Target, a bacteriocin immunity protein from Bacilli (possibly one domain of it): MHLSIQNQLTLLHDLLDEQITYKKVSIDEYKQIKKLVQSIITNRDVEGELLNILPEIYYYGIKGENAQSYFAHITENEQKIKRWLRMINQVKLHQSG

Starting design, a 78-residue minibinder: PVEEILRALESRIRGSGLSEEQARMMFRRALRAVLIDGVSPRDERFIESFVQDFAREQGVDPDAARELLERFLELRYG

In silico complex, binder last:
């Protein structure tokens, strides 16, 4: 993947935000979340709280791929997703400086 | 660039039967397929499958959705 770390974080943010906003997911979006996490976590500039939440987001993607109900998976994880979104936004703001 | 292209396509979106929010969603999903999954923006099989799935999900005219998507991709990648 040849996207900047900031672009990858923006895409990951948007994927997660859309899930809690619409309570829907398209067929491949959980796979896209996993691909983004795998790419972001190998970046040498990734530090701190982002390193702590990326494995959680990856696991969310794995469970989503195997969920019997995508709606239930989103709603059961909504508070975690909101926390992840806050952390991603904090990282994006500090890394732009 | 999605917002700039949405403004450029405002009249076409208005005439299509899709809401601005539906068009934005379609464009963002297509862009992610290109950027994350490496789909070519000129892949006609992707466009056909994506549009049919999106139109079914959203309850919109697939021909209108296809025309908007092709215009978006042309403006973004042409």
């Amino acid at each position: 993947m040849h996207l900047s770390i900031q672009n990858q974080l923006t895409l990951l943010h948007d994927l997660l935000d859309e899930q809690i906003t619409y309570k829907k997911v398209s067929i491949d979006e959980y796979k896209q979340i996993k691909k983004l996490v795998q790419s972001i976590i190998t970046n040498r500039d990734v530090e701190g709280e982002l390193l702590n939440i990326l494995p959680e987001i990856y696991y969310y993607g794995i469970k989503g791929e195997n969920a019997q109900s995508y709606f239930a998976h989103i709603t059961e994880n909504e508070q975690k997703i909101k926390r992840w979104l806050r952390m991603i936004n904090q990282v994006k703001l500090h890394q732009s400086g | 660039p999605v917002e700039e292209i949405l403004r450029a396509l405002e009249s076409r979106i208005r005439g299509s039967g899709l809401s601005e929010e539906q068009a934005r969603m379609m464009f963002r999903r297509a862009l992610r397929a290109v950027l994350i999954d490496g789909v070519s923006p000129r892949d006609e099989r992707f466009i056909e499958s994506f549009v049919q799935d999106f139109a079914r999900e959203q309850g919109v005219d697939p021909d209108a959705a296809r025309e908007l998507l092709e215009r978006f991709l042309e403006l973004r990648y042409g």

The site is a mostly helical patch of the target, where the hydrophobic Leu11, Leu15 and Leu36 lie alongside Glu18, Tyr22, Glu29, Gln32 and Lys35. The binder meets it with its second helix. All structures and binding effects described here are computed, and none has been measured.

Each candidate is made from the incumbent, the best design so far, and compared with it. Mutations are always in the binder, and residues belong to the binder unless marked as the target's.

The first candidate is p.Met25Trp + p.Asp37Trp. Met25 rests against target Tyr22, while Asp37 hydrogen-bonds to target Gln32 and forms a salt bridge with target Lys35. The pair is predicted to weaken binding greatly, and the model cannot place the binder reliably. Tryptophan cannot replace the charge of Asp37, and two large rings may crowd the interface.

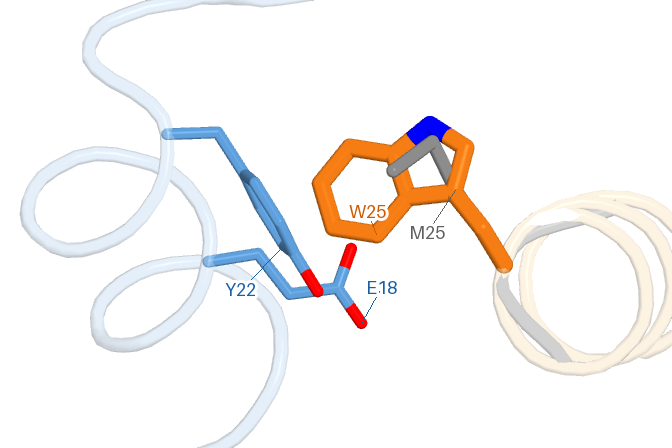
p.Met25Trp overlaid on the earlier pose near target Glu18 and Tyr22, with the old side chain gray, the new one orange and target residues blue. Only one of the repeated predictions is pictured each time, with dashes for its possible hydrogen bonds; a bond that most other predictions lack is treated as absent in the text.

In p.Glu21Arg + p.Ile36Tyr, the outgoing Glu21 hydrogen-bonds to target Tyr22, and Ile36 nestles among target Leu11, Gln32, Lys35 and Leu36. Computed binding goes down sharply, with no dependable pose. Tyrosine may be too long for the space isoleucine fills, though the charge reversal at 21 could also contribute.

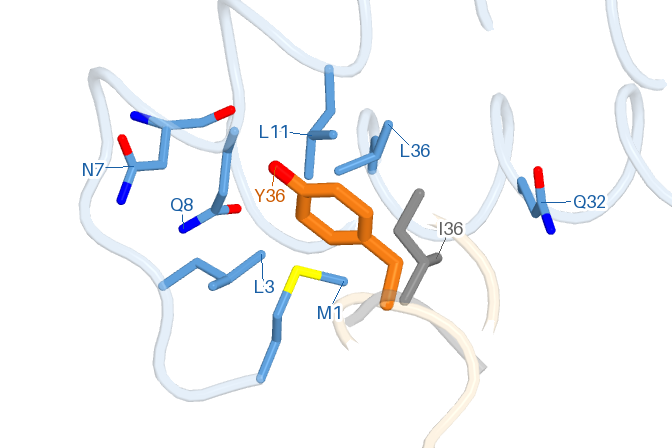
p.Ile36Tyr overlaid on the earlier pose, among target residues including Leu11, Gln32 and Leu36.

Next, p.Met25Arg + p.Glu57Asp replaces the methionine lying against target Tyr22 and a third-helix glutamate that grazes target Lys24. This is predicted to weaken binding by a wide margin. The binder's placement becomes uncertain, and the contacts do not show which mutation is responsible.

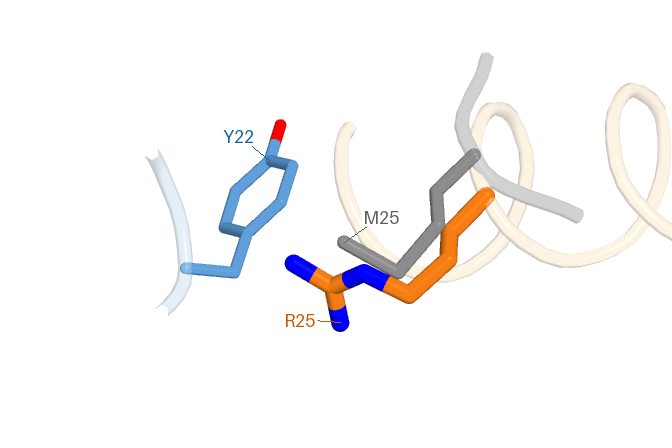
p.Met25Arg beside target Tyr22.

p.Arg29Tyr + p.Arg32Pro changes two arginines that form salt bridges with target Glu29. Arg32 also pairs with target Glu18 and lies across target Leu11 and Leu15. Computed binding goes down steeply, and no convincing complex emerges. Two positive charges facing an acidic patch are gone, and proline, lacking a backbone NH, probably disturbs the binding helix too.

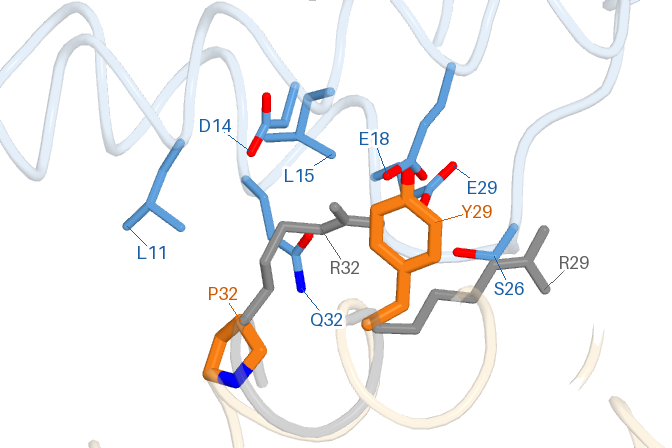
p.Arg32Pro and p.Arg29Tyr overlaid on the earlier pose near target Leu11, Leu15, Glu18 and Glu29.

Candidate p.Met25Arg + p.Leu75Glu again alters the contact with target Tyr22, along with a fourth-helix leucine that has no lasting contact with the target. The combination is predicted to weaken binding, and its pose is unreliable. A charge at 75 might unsettle the binder's own packing, but the effect cannot be separated from that of Arg25.

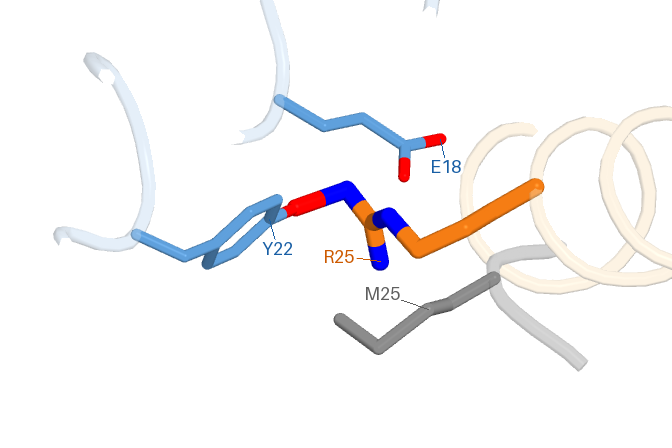
p.Met25Arg with target Glu18 and Tyr22.

In p.Met25Arg + p.Leu35Gln, the same change at 25 accompanies one at Leu35, which touches target Leu3 and Leu11. Computed binding goes up, and this becomes the incumbent. Arg25 lies against target Tyr22, while Gln35 keeps only the contact with target Leu3. Since Arg25 fared poorly with other partners, a polar residue at 35 may be what helps, but neither mutation is tested alone.

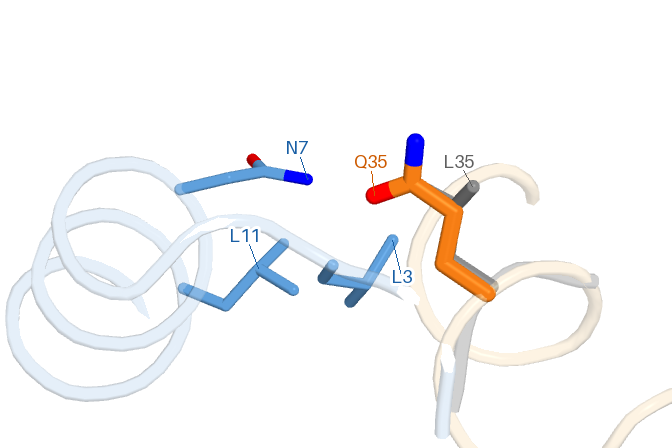
p.Leu35Gln near target Leu3, Asn7 and Leu11.

p.Arg29Ser + p.Arg32His replaces the arginines that bridge to target Glu29, with Arg32 also reaching target Glu18 and Leu15. A large drop in computed binding follows, and the binder finds no settled position. Serine is short and neutral and histidine is mostly uncharged, so neither is likely to satisfy the glutamates.

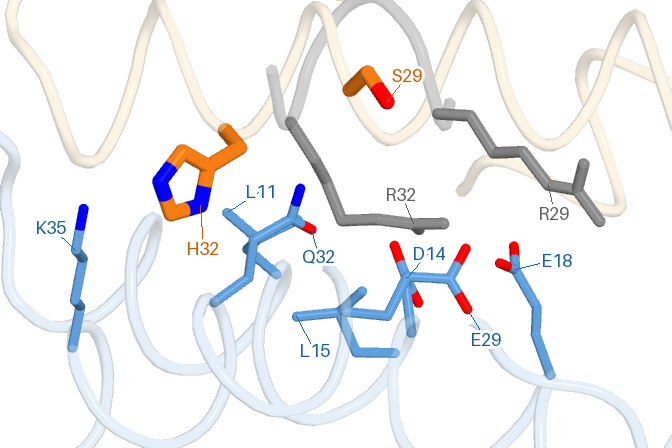
p.Arg32His and p.Arg29Ser near target Leu15, Glu18 and Glu29.

For p.Glu21Asp + p.Gln58Phe, the starting point is a Glu21 that now only brushes target Tyr22 and a third-helix Gln58 with no persistent target contact. The pair is predicted to strengthen binding, and both mutations are kept. Asp21 sits against target Tyr22 and hydrogen-bonds to it, perhaps because the shorter chain positions its carboxylate better. Phe58 makes no regular target contact at this stage, so its share is unclear.

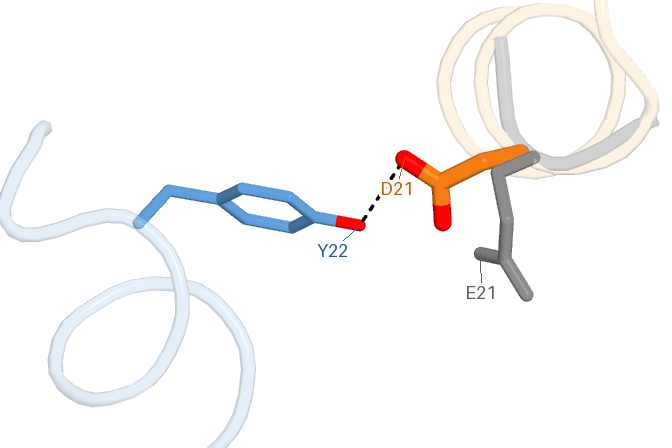
p.Glu21Asp beside target Tyr22.

Candidate p.Arg32Phe + p.Gln35Asn changes the arginine spanning target Leu15, Glu18 and Glu29, and shortens Gln35, which in this incumbent touches target Leu3 and hydrogen-bonds to target Asn7. Computed binding goes down heavily, leaving no trustworthy pose. Phenylalanine could cover a leucine but cannot pair with glutamates, and asparagine may fall short of the glutamine's partners.

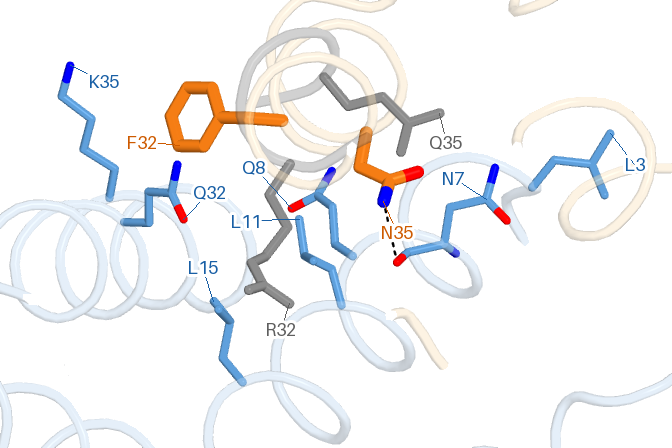
p.Arg32Phe and p.Gln35Asn near target Leu3, Asn7, Leu11 and Leu15.

With p.Ala33Tyr + p.Ile47Leu, the residues replaced are an alanine that just reaches target Gln32 and a third-helix isoleucine with no stable target contact. This is predicted to weaken binding greatly, and the model is unsure where the binder sits. Neither old residue contributes much directly, so lost contacts do not explain the result.

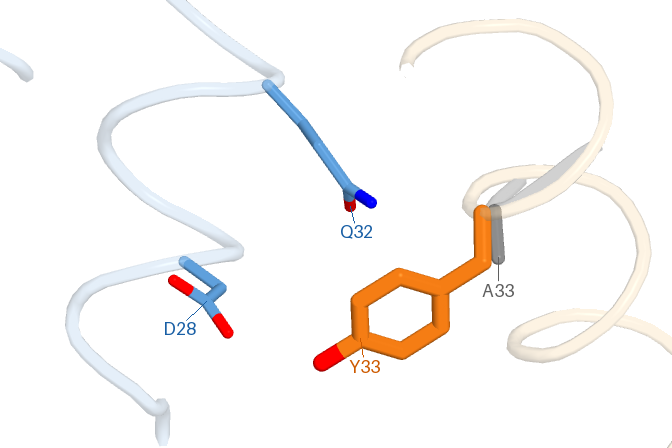
p.Ala33Tyr overlaid on the earlier pose near target Asp28 and Gln32.

p.Arg32Tyr + p.Glu57Asp exchanges the arginine that engages target Leu15, Glu18 and Glu29, plus a glutamate currently without a regular target partner. Computed binding goes down a long way, again without a reliable pose. Tyrosine can donate a hydrogen bond, but that is probably a poor substitute for two salt bridges.

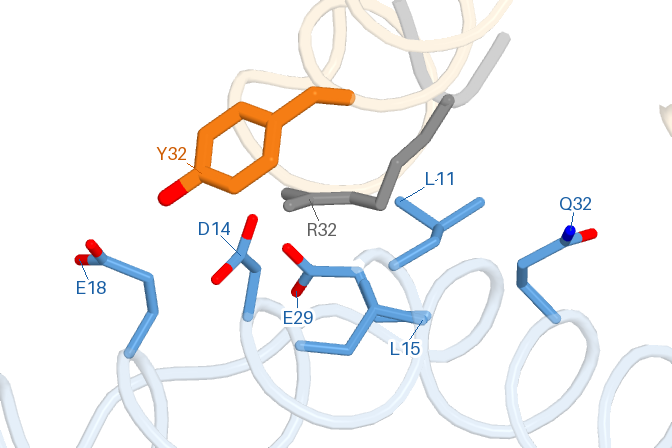
p.Arg32Tyr near target Leu15, Glu18 and Glu29.

In p.Ala33Tyr + p.Phe54Trp, Ala33 again starts from its faint contact with target Gln32, while Phe54, in the third helix, has no lasting one. Computed binding goes up, making this the incumbent. Tyr33 leans on target Asp28 and hydrogen-bonds to it, and Glu57 gains a salt bridge with target Lys24. Trp54 does not engage the target, though it may adjust the binder's helices. The contrast with p.Ala33Tyr + p.Ile47Leu suggests that Tyr33's value depends on the surrounding scaffold.

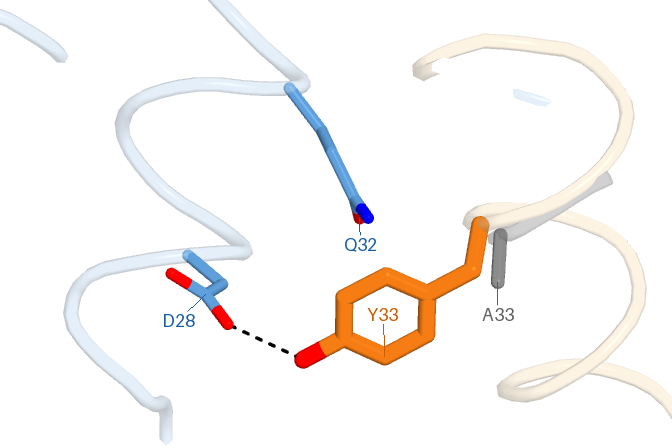
p.Ala33Tyr with target Asp28 and Gln32.

Candidate p.Arg29Tyr + p.Arg32Lys revisits the arginines that hold target Glu29 and, through Arg32, target Glu18 and Leu15. It is predicted to weaken binding substantially, and the binder docks differently. Tyr29 now meets target Ile41, Leu54 and Pro55, while Lys32 touches target Leu51 and Pro55 and hydrogen-bonds to target Asn52. One lysine apparently cannot preserve the network that two arginines make with their broad guanidinium groups.

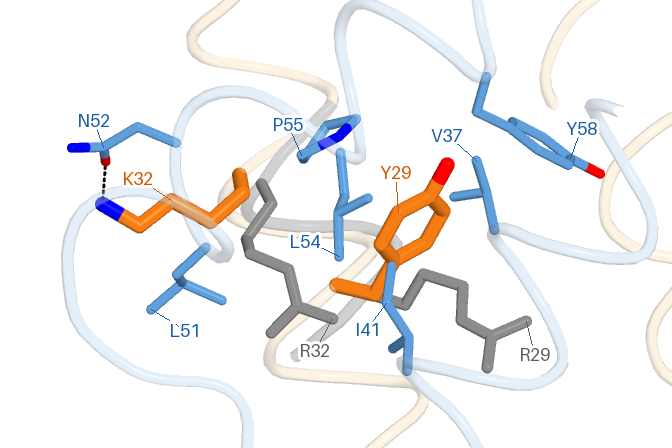
p.Arg32Lys and p.Arg29Tyr near target Ile41, Leu51, Asn52, Leu54 and Pro55, with the old binder overlaid on the candidate's pose.

p.Tyr33Leu + p.Asp37Asn alters the tyrosine bonded to target Asp28 and the aspartate paired with target Gln32 and Lys35. Computed binding goes down markedly, and no well-defined complex is found. Leucine has no hydroxyl to offer, and asparagine keeps aspartate's shape without its charge, so either loss could matter.

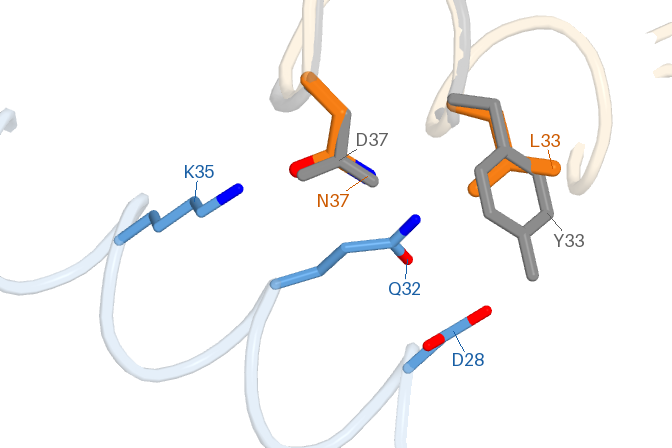
p.Asp37Asn and p.Tyr33Leu overlaid on the earlier pose near target Asp28, Gln32 and Lys35.

In p.Tyr33Arg + p.Ile36Glu, Tyr33 starts against target Asp28, and Ile36 is surrounded by target Met1, Leu11, Gln32, Lys35 and Leu36. The two mutations are predicted to weaken binding severely, with the pose left in doubt. Arginine could in principle pair with the aspartate, so the likelier cost is a carboxylate placed among hydrophobic side chains.

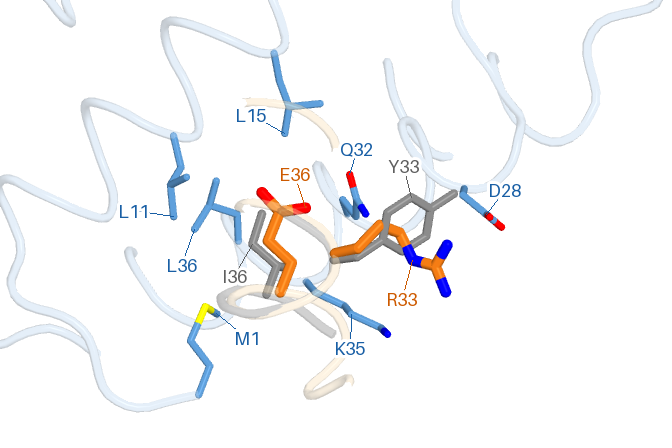
p.Ile36Glu and p.Tyr33Arg overlaid on the earlier pose near target Leu11, Asp28, Lys35 and Leu36.

Candidate p.Arg25Tyr + p.Arg42Gly replaces the arginine resting on target Tyr22 and a loop arginine with no steady partner on the target. It is predicted to strengthen binding and takes over as the incumbent. Tyr25 contacts both target Glu18 and Tyr22, although Asp21 loses its hydrogen bond to the latter. The ring's wider coverage may outweigh that loss. Gly42 makes no lasting target contact but could ease the loop's geometry.

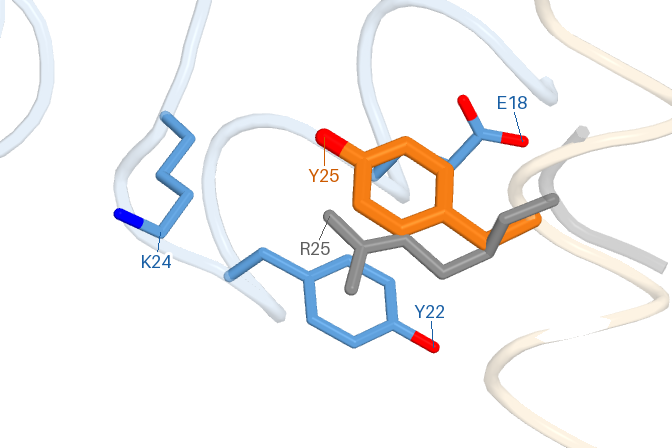
p.Arg25Tyr with target Glu18, Tyr22 and Lys24.

p.Tyr33Asp + p.Ile36Ala changes the tyrosine on target Asp28 and the isoleucine set among target Met1, Leu11, Gln32, Lys35 and Leu36. Computed binding goes down sharply, and the binder cannot be placed with confidence. Asp33 would face a like charge, while alanine probably leaves the hydrophobic space underfilled.

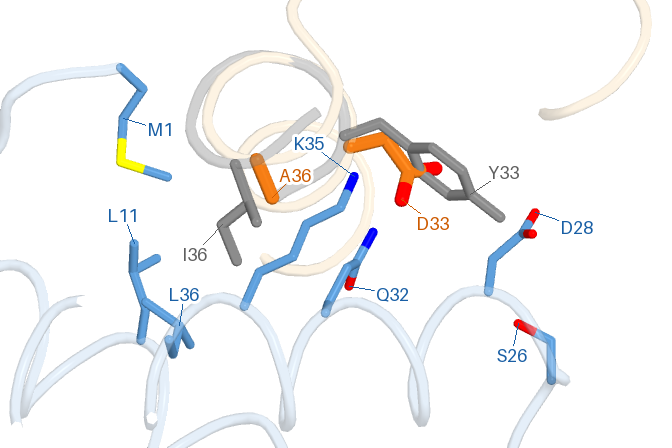
p.Ile36Ala and p.Tyr33Asp overlaid on the earlier pose near target Leu11, Asp28, Gln32 and Leu36.

The best design overall is the incumbent produced by p.Arg25Tyr + p.Arg42Gly: PVEEILRALESRIRGSGLSEDQARYMFRRALRYVQIDGVSPGDERFIESFVQDWAREFGVDPDAARELLERFLELRYG

Relative to the start, it carries p.Glu21Asp + p.Met25Tyr + p.Ala33Tyr + p.Leu35Gln + p.Arg42Gly + p.Phe54Trp + p.Gln58Phe. Its computed binding is far stronger, and its interface is modelled with confidence. Arg28, which first paired with target Glu18, now forms a salt bridge with target Asp14, and Phe58 joins Glu57 against target Lys24.

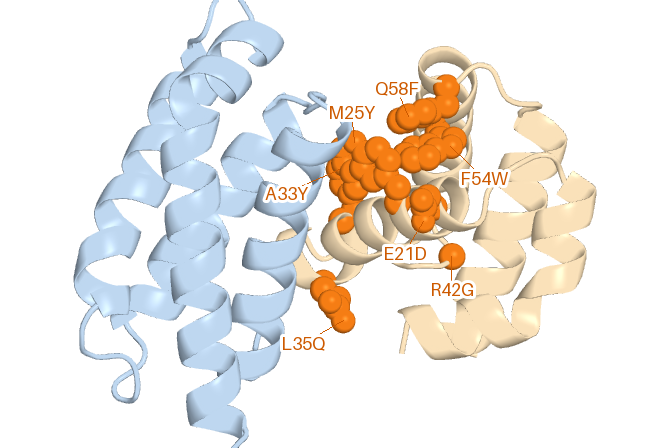
The final complex, with the target pale blue, the binder pale orange and side chains that differ from the start as orange spheres.

For this target, the predictions favor a helix that presents arginines at 28, 29 and 32 to target Asp14, Glu18 and Glu29, with Arg32 also covering target Leu11 and Leu15. One turn along, they favor a medium-sized hydrophobic residue, Ile36, between target Leu11 and Leu36, followed by a negative charge, Asp37, for target Gln32 and Lys35. Around this core, the preferred design puts Tyr25 against target Glu18 and Tyr22, hydrogen-bonds Tyr33 to target Asp28, and brings Glu57 and Phe58 to target Lys24. Positions 21 and 35 accept change and make no lasting contact in the final complex.

The predictions argue against replacing the arginines at 29 and 32, putting a bulky, charged or tiny residue at 36, removing the charge at 37, or giving up Tyr33 once it is established. Because every candidate changes two residues, these preferences are inferences from pairs, and the same mutation can fare differently with a different partner.